# A nanobody interface with Aec77

The target is Aec77: MKLSLMLEANRINVQALNMGRIVVDVDGVNLTELINKVAENGYSLRVVEESDQQSTCTLPPFATLAGIRCSTAHITEKDNAWLYSLSHQTSDFGESEWIHFTGSGYLLRTDAWSYPVLRLKRLGLSKTFRRLVITLTRRYGVSLIHLDASAECLPGLPTFNW

The starting nanobody, numbered sequentially like the target: QVQLVESGGGMVQPGGSLRLSCAASGFTSDDYWASWVRRAPGKGPEWVSVIDLEGGGTSYADSVEGRFTISRDNAKNTLYLQMNSLKPEDTALYYCAREELDDYDELITYWGQGTQVTVSS

Here is the predicted structure of the unmutated complex.
């Protein structure tokens, strides 16, 4: 696999080159965006400070997942009934492996599929629900959606009475 | 080819009412989210209200809840915002927006040009 990166910075100083590892000092660069782009391609980049070299275990890329919690008021009663059914499927590769019933709602692991919203379409979930899912994942950059009856409603999203 | 045209703005005294309209033309889908968004002088955009046409769900910003009502006339393909008990802080350029989801998971957002609402003595 080949990864090509272009870095533009005010100053770059290479500190070390060994063991498949490059340590550089850079200034005037947005490292957060760079780290995210490198991690998206299956490589790791981390900022190394003197104290970090000795003391902390760095998590692998993608070991953390971003999630959002919001009210089941954002889904229709019909979609709730369908989600309940899907979350209780017993087949080995059924939808319960990524749509989990939590007792008071559902937890969706949208990173289980490359195209989770197209899968929801094939499963018969409404456009209302699919718009909710893609809005949450793209607007807030999350992969876990926790719908919960006790959670607050989010601004800017339709609510339904049921 | 597609078009959203807002109308119904104007000048009104505090406590007054206006009804904004957003006429849609050229669209082939009737299944979308429709929103009102406003921009006051010197401020960024503020979401006002949303309606989901498939499920009928609505939501309002805290600042307008109880005073504004979003609605739709399907026969005329027109979105409305009924604004009651208007305050000077409601003065803004009001836009309608339409969000559609295509078959490939892409959100497409369309905007109108806006209609001015001015609330002053």
């Amino acid at each position: 696999m080949k990864l090509s990166l272009m870095l533009e910075a005010n100053r770059i100083n290479v500190q070390a080159l060994n063991m498949g590892r490059i340590v550089v000092d850079v200034d005037g660069v947005n490292l957060t965006e760079l780290i995210n782009k490198v991690a998206e391609n299956g490589y790791s980049l981390r900022v190394v400070e003197e104290s970090d070299q000795q003391s902390t275990c760095t998590l692998p890329p993608f070991a953390t997942l971003a999630g959002i919690r919001c009210s089941t008021a954002h889904i229709t009663e019909k979609d709730n009934a369908w989600l309940y059914s899907l979350s209780h499927q017993t087949s080995d590769f059924g939808e319960s492996e990524w749509i989990h019933f939590t007792g008071s709602g559902y937890l969706l692991r949208t990173d289980a599929w490359s195209y989770p919203v197209l899968r929801l379409k094939r499963l018969g979930l409404s456009k209302t629900f699919r718009r909710l899912v893609i809005t949450l994942t793209r607007r807030y950059g999350v992969s876990l959606i926790h719908l919960d009856a006790s959670a607050e409603c989010l601004p800017g999203l339709p609510t339904f009475n049921w | 080819q597609v078009q959203l045209v807002e109308s119904g703005g104007g000048m009104v005294q505090p406590g007054g009412s206006l009804r904004l309209s957003c006429a849609a033309s050229g669209f082939t889908s009737d299944d979308y989210w429709a929103s009102w968004v406003r921009r006051a002088p010197g401020k960024g955009p503020e979401w006002v209200s949303v309606i989901d046409l498939e499920g009928g769900g609505t939501s309002y910003a805290d600042s307008v809840e109880g005073r504004f009502t979003i609605s739709r006339d399907n026969a005329k393909n027109t979105l409305y915002l009924q604004m009651n008990s208007l305050k000077p802080e409601d003065t803004a350029l009001y836009y309608c927006a339409r969000e559609e989801l295509d078959d490939y998971d892409e959100l497409i957002t369309y905007w109108g040009q806006g209609t001015q609402v001015t609330v002053s003595s």

All structures and binding effects here come from predicted complexes and the scoring of their interfaces, not from measurement.

## CDR2 and its neighbours at the target surface

The first mutant carries p.Gly57Ile in the binder's CDR2, where glycine only grazes the target's loop residues Pro158, Thr159 and Phe160. The predicted effect is strongly negative, and the starting design remains the incumbent, the best design so far and the basis of the next mutant. No reliable binding pose emerges. A branched side chain probably cannot fit where the two chains run so close.

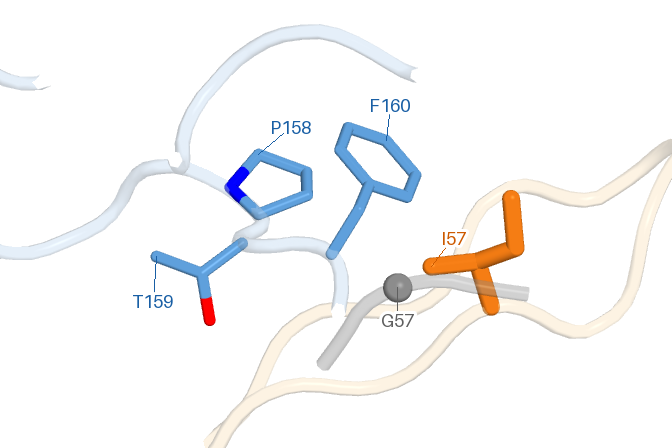
The p.Gly57Ile change beside target Pro158, Thr159 and Phe160, with the old residue in gray, the new in orange and target residues in blue. The close-ups each come from a single predicted structure, whose polar contacts are dashed; a bond that most other predictions lack is treated as absent in the text.

With p.Gly57Tyr, an aromatic ring replaces the same glycine alongside target Pro158 to Phe160. This mutant is a far poorer predicted binder than the incumbent and cannot be placed on the target with confidence. Tyrosine can stack against proline or phenylalanine, but it seems to lack the room here.

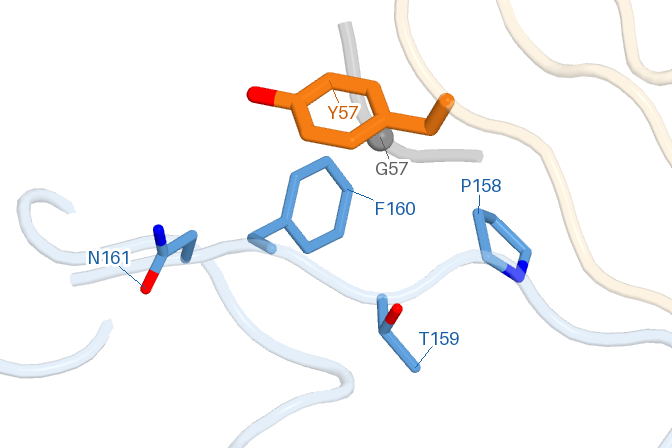
The p.Gly57Tyr change with target Pro158, Thr159, Phe160 and Asn161.

The change p.Asp52Gln alters a well-connected CDR2 residue. The aspartate hydrogen-bonds to target Thr128, rests against Thr128, Pro158 and Phe160, and forms a salt bridge with Arg131. Glutamine is predicted to destabilize the complex. The pose becomes uncertain, perhaps because a side chain longer by one carbon fits badly between the target's helix and loop.

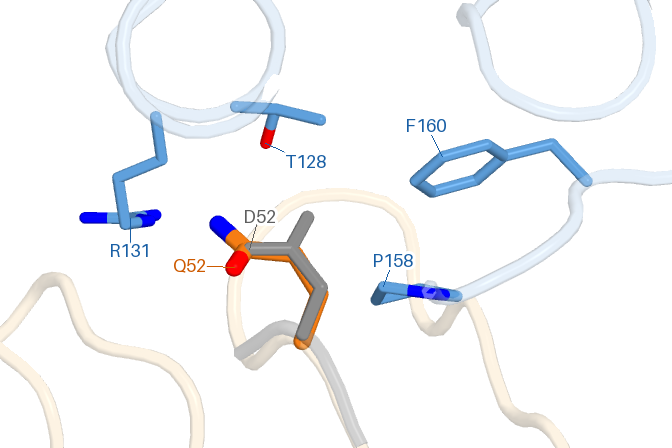
The p.Asp52Gln mutant laid onto the incumbent's pose, with target Thr128, Arg131, Pro158 and Phe160.

In CDR1, p.Tyr32Arg replaces a tyrosine that makes only glancing contact with target Arg131. The mutant is inferior by the score and has no dependable pose. A positive charge may be unwelcome near target Lys127 and Arg131, or the tyrosine may help to shape its own loop.

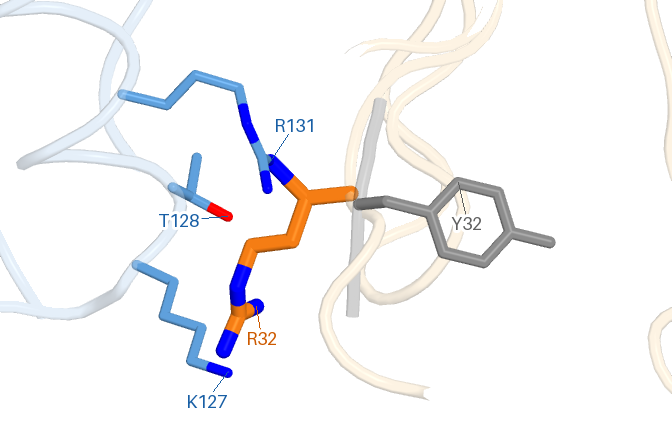
The p.Tyr32Arg change near target Lys127, Thr128 and Arg131.

The next mutant combines p.Asp52His with p.Asp105Leu. Binder Asp52 engages target Thr128, Arg131, Pro158 and Phe160, while Asp105 in CDR3 lies against target Val117. Together the changes have a strongly negative predicted effect, leaving no trustworthy model of the contacts. A ring at position 52 could crowd the site, but its effect cannot be separated from that of the leucine.

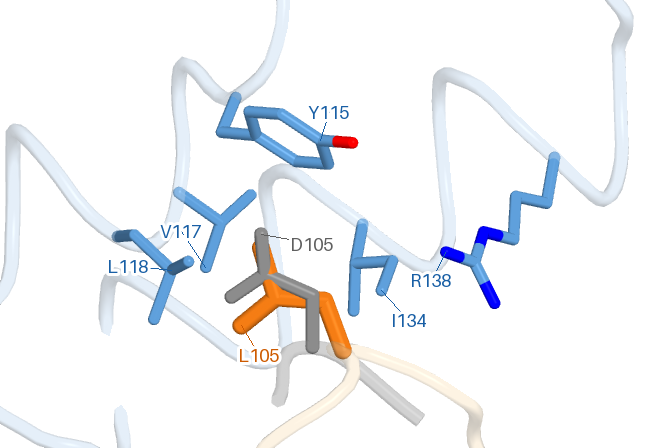
The p.Asp105Leu change laid onto the incumbent's pose, with target Tyr115, Val117, Leu118, Ile134 and Arg138.

The change p.Asp52Ser puts a small, neutral hydroxyl group in place of the carboxylate that bonds to target Thr128 and Arg131. The predicted effect is about neutral, and the incumbent stays. Serine gives up the salt bridge but keeps the hydrogen bond to target Thr128 and the packing against Pro158 and Phe160. Nearby, binder Trp33 gains a hydrogen bond to target Thr128 as binder Glu54 loses one. Compact size and hydrogen bonding thus appear to matter more than charge at position 52.

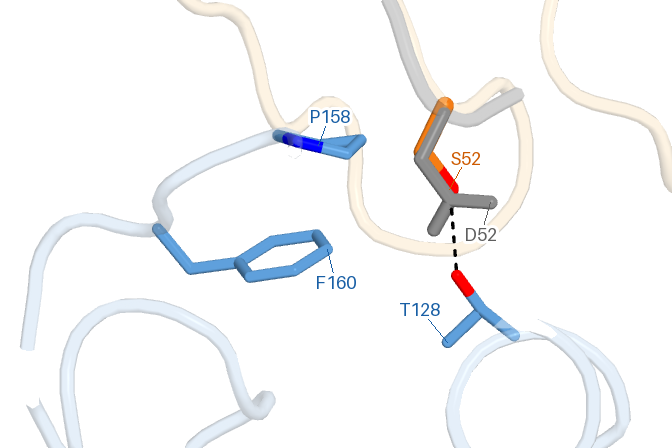
The p.Asp52Ser change with target Thr128, Pro158 and Phe160, the old binder laid onto the new pose.

In p.Gly57Leu, the glycine that skims target Pro158 to Phe160 gives way to a side chain that branches farther from the backbone than isoleucine does. This is predicted to destabilize the complex severely. Again no convincing pose is found, which suggests that the position of the branch is not the difficulty.

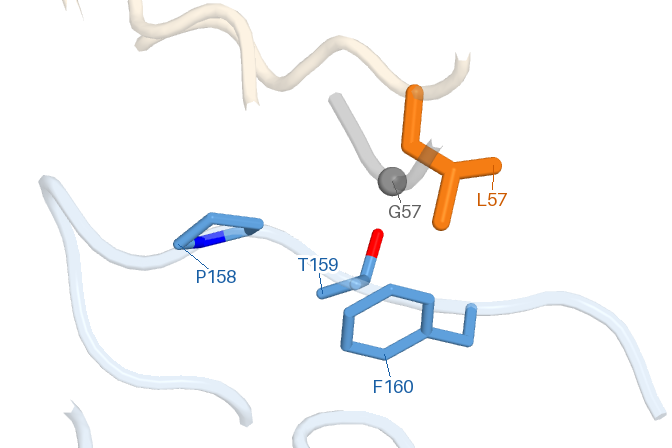
The p.Gly57Leu change beside target Pro158, Thr159 and Phe160.

The change p.Glu54Gln removes a charge from CDR2. The glutamate forms a salt bridge with target Arg131, lies against Lys127, and hydrogen-bonds to the backbone of Lys127 and Thr128 and to the Thr128 side chain. The mutant scores about level with the incumbent and is not adopted. Glutamine merely brushes target Thr128, so the lost bonds may have done little more than repay the cost of taking a carboxylate out of water.

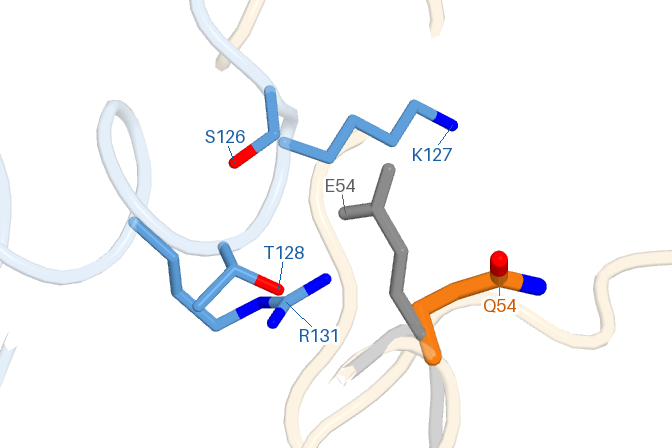
The p.Glu54Gln change with target Ser126, Lys127, Thr128 and Arg131.

## Around the target helix bearing Arg131

The changes p.Ser59Val and p.Leu101Tyr come together. Ser59 in CDR2 hydrogen-bonds to the backbone of target Leu157, and Leu101 in CDR3 leans on target Arg131. The result is a much poorer predicted binder, whose placement on the target is unresolved. Valine cannot supply the serine's hydrogen bond and tyrosine needs more space than leucine, so either or both could be responsible.

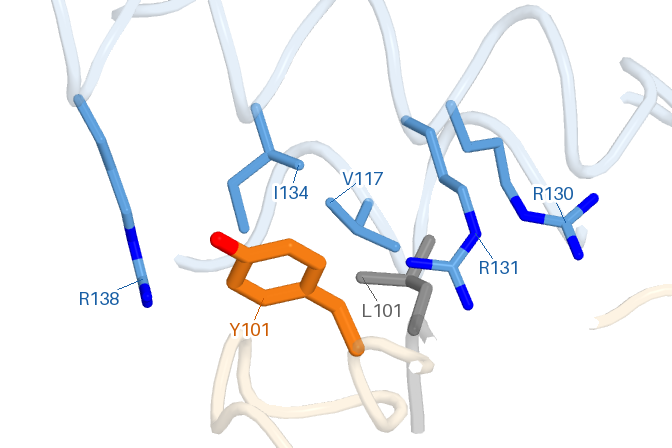
The p.Leu101Tyr change among target Val117, Arg130, Arg131, Ile134 and Arg138.

With p.Glu54Met, a flexible, nonpolar side chain replaces the glutamate bonded to target Lys127, Thr128 and Arg131. Predicted binding is essentially unchanged, and the incumbent is kept. Methionine finds no lasting contact with the target. As with glutamine, the result suggests that a residue can make many bonds and still add little net stability.

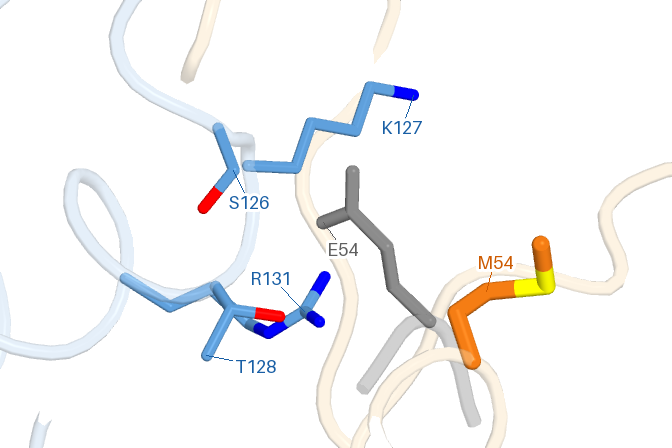
The p.Glu54Met change with target Ser126, Lys127, Thr128 and Arg131.

Another mutant pairs p.Trp33Arg with p.Glu106Tyr. Trp33 in CDR1 lies across target Arg131, Leu132, Thr135, Leu157 and Pro158, and Glu106 in CDR3 forms a salt bridge with target Arg138. The predicted effect is positive, and both changes pass into the new incumbent.

Binder Arg33 still packs against target Arg131 and Pro158 and adds a hydrogen bond to Thr135, although it sits near the like charge of Arg139. Binder Tyr106 has no persistent partner on the target. The new hydrogen bond may help, but the contacts do not clearly explain the gain, and neither change can be credited alone.

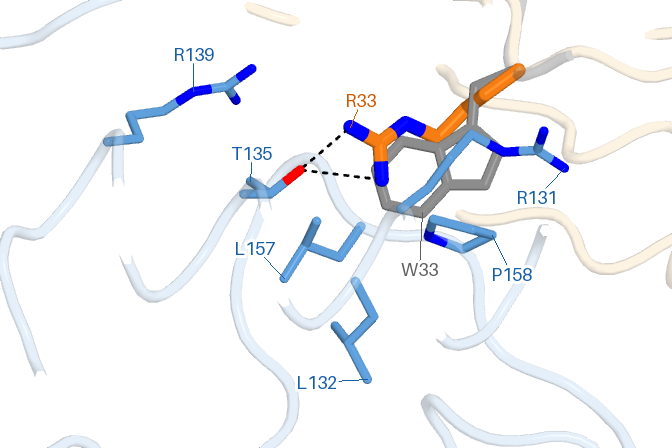
The p.Trp33Arg change with target Arg131, Leu132, Thr135, Arg139, Leu157 and Pro158, the old binder laid onto the new pose.

## The CDR2 turn and the CDR3 flank

On this background, p.Gly57Ala adds just a methyl group to the glycine bordering target Pro158 to Phe160. The mutant is far inferior by the score. Alanine does touch target Phe160, and binder Glu54 gains contact with target Thr76, but the backbone of binder Asp103 loses its hydrogen bond to target Lys121. Since even a methyl is costly, position 57 probably requires either the close approach or the backbone geometry that glycine allows.

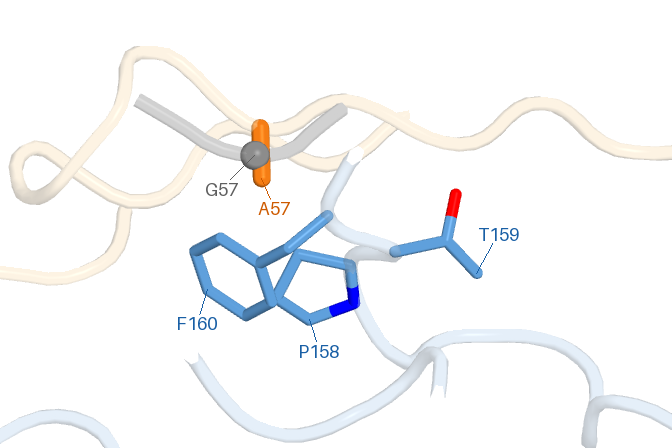
The p.Gly57Ala change beside target Pro158, Thr159 and Phe160.

The next mutant joins p.Gly55Leu to p.Leu101Tyr. Gly55 in CDR2 scarcely reaches target Phe160, while binder Leu101 now rests against target Lys127, Arg130 and Arg131. The pair is predicted to destabilize the complex. The new leucine meets target Thr128, and the tyrosine contacts target Val117 and Ile134 instead of the former partners. Among other shifts, binder Asp103 and Asp105 both lose their bonds to target Lys121. A displaced CDR3 is a plausible cause, though the two changes are not tested separately.

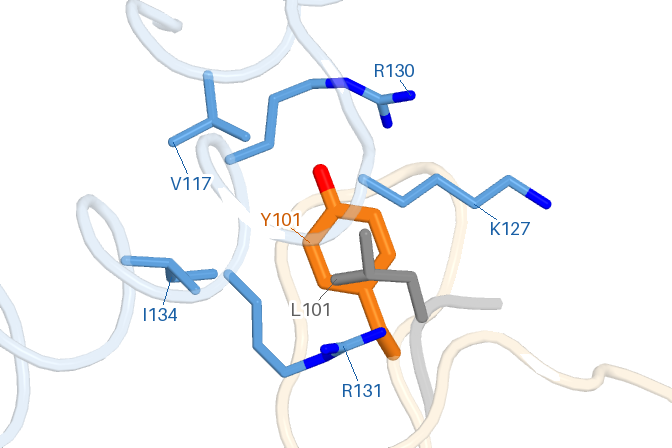
The p.Leu101Tyr change with target Val117, Lys127, Arg130, Arg131 and Ile134.

In CDR3, p.Asp103Gln alters the residue whose backbone hydrogen-bonds to target Lys121. It makes no appreciable difference to the score and is not carried forward. Glutamine retains only a faint contact with that lysine, so neither the aspartate nor its backbone bond seems essential.

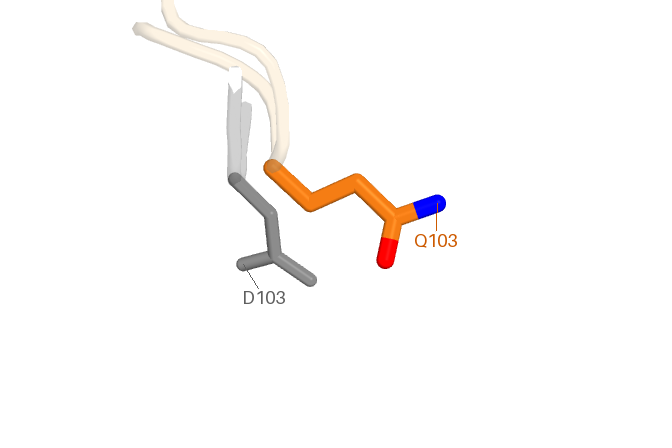
The p.Asp103Gln change, with no target residue near enough to be drawn.

The change p.Gly55His places an imidazole ring where glycine makes marginal contact with target Phe160. This mutant is a better predicted binder and becomes the incumbent. Histidine packs against target Thr76 and Phe160 and hydrogen-bonds to Thr128. Elsewhere, binder Val50 gains contact with target Gly156, while target Arg131 loses its salt bridge to binder Asp31 and lies close to the like charge of binder Arg33. A ring that is both flat and polar probably suits this mix of aromatic and hydroxyl groups well enough to outweigh those costs.

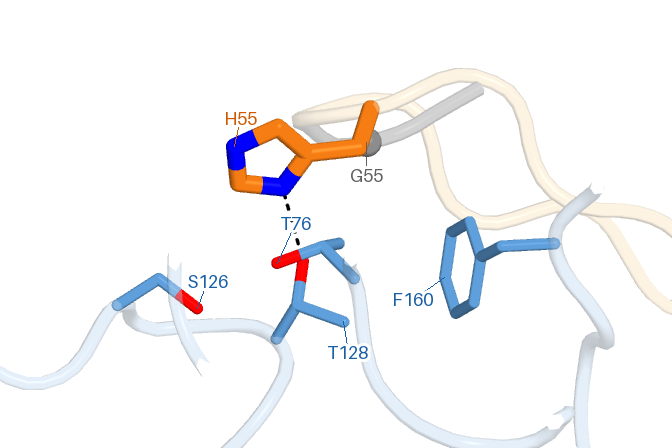
The p.Gly55His change among target Thr76, Ser126, Thr128 and Phe160.

The changes p.Ser29Trp and p.Thr58Gln are made together. Ser29 in CDR1 lightly touches target Lys127, and Thr58 in CDR2 hydrogen-bonds through its backbone to target Thr159. The predicted effect is large and negative. Tryptophan makes no stable target contact and glutamine preserves the backbone bonds, but binder Glu54 loses its hold on target Lys127 and the Thr128 backbone. Because Glu54 proves replaceable in earlier mutants, these losses do not readily account for so large an effect.

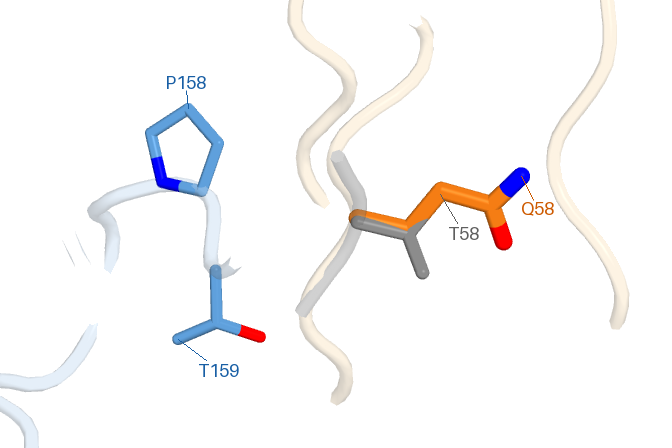
The p.Thr58Gln change beside target Pro158 and Thr159.

With p.His55Arg, a longer, positively charged side chain replaces the ring that contacts target Thr76 and Phe160 and bonds to Thr128. The mutant is inferior to the incumbent by the score. Arginine packs against the same residues but lacks the hydrogen bond and approaches target Lys78, while binder Asp105 loses packing against target Leu118 and Arg130. Charge repulsion and the missing bond are likely contributors.

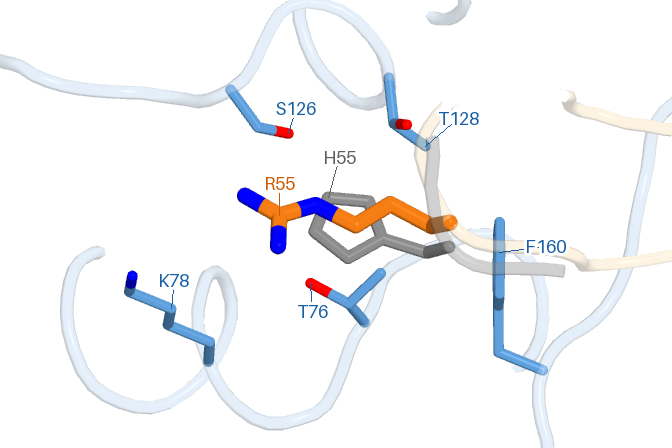
The p.His55Arg change with target Thr76, Lys78, Ser126, Thr128 and Phe160.

The change p.Leu107Val shortens a CDR3 side chain that nestles against target Arg131 and Ile134. It is predicted to destabilize the complex greatly. Valine hardly reaches target Ile134, and binder Leu101 picks up contact with that residue while leaving target Lys127 and Arg130. A new backbone hydrogen bond from binder Asp105 to target Arg138 does not compensate. Leucine's length appears to support the packing of CDR3 along the helix.

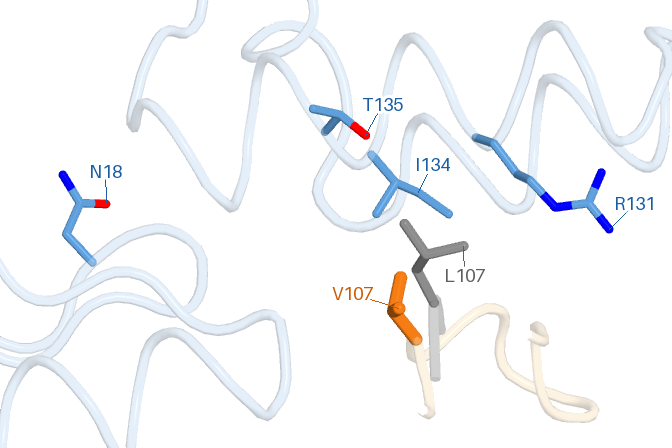
The p.Leu107Val change with target Asn18, Arg131, Ile134 and Thr135.

## The interface as a whole

The best design overall carries p.Trp33Arg, p.Gly55His and p.Glu106Tyr. It is a far better predicted binder than the starting nanobody, and its interface is modelled with moderate confidence.

Its sequence is: QVQLVESGGGMVQPGGSLRLSCAASGFTSDDYRASWVRRAPGKGPEWVSVIDLEHGGTSYADSVEGRFTISRDNAKNTLYLQMNSLKPEDTALYYCAREELDDYDYLITYWGQGTQVTVSS

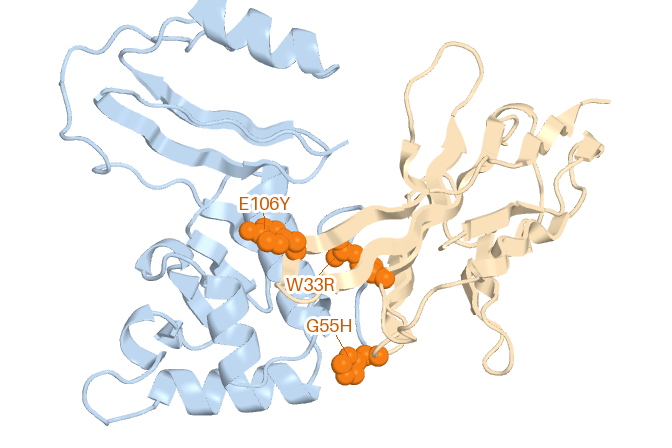
The final complex, with the target in pale blue, the binder in pale orange and the side chains that differ from the start as orange spheres.

The predictions favor a binder whose CDR2 fits closely against the target loop from Pro155 to Phe160. Binder Trp47 and Val50 provide hydrophobic packing there, and Thr58 supplies backbone hydrogen bonds. Position 57 favors glycine over every replacement tried. Position 52 suits a short hydrogen-bonding residue, aspartate or serine, and position 55 suits histidine, which reaches target Thr76, Thr128 and Phe160.

Along the target's basic helical surface, the predictions favor leucine at binder position 107, with Leu101 also packing against the long lysine and arginine side chains. Binder Asp31 and Asp105 provide complementary charge, and Arg33, favored in company with Tyr106, bonds to target Thr135. Binder positions 54 and 103 tolerate the uncharged replacements tried.

The changes to avoid in the binder, by these predictions, are a side chain at 57, added bulk at 52, arginine at 32 or 55, and a shorter residue at 107. Tyrosine at 101 is also suspect, although it appears only alongside other changes.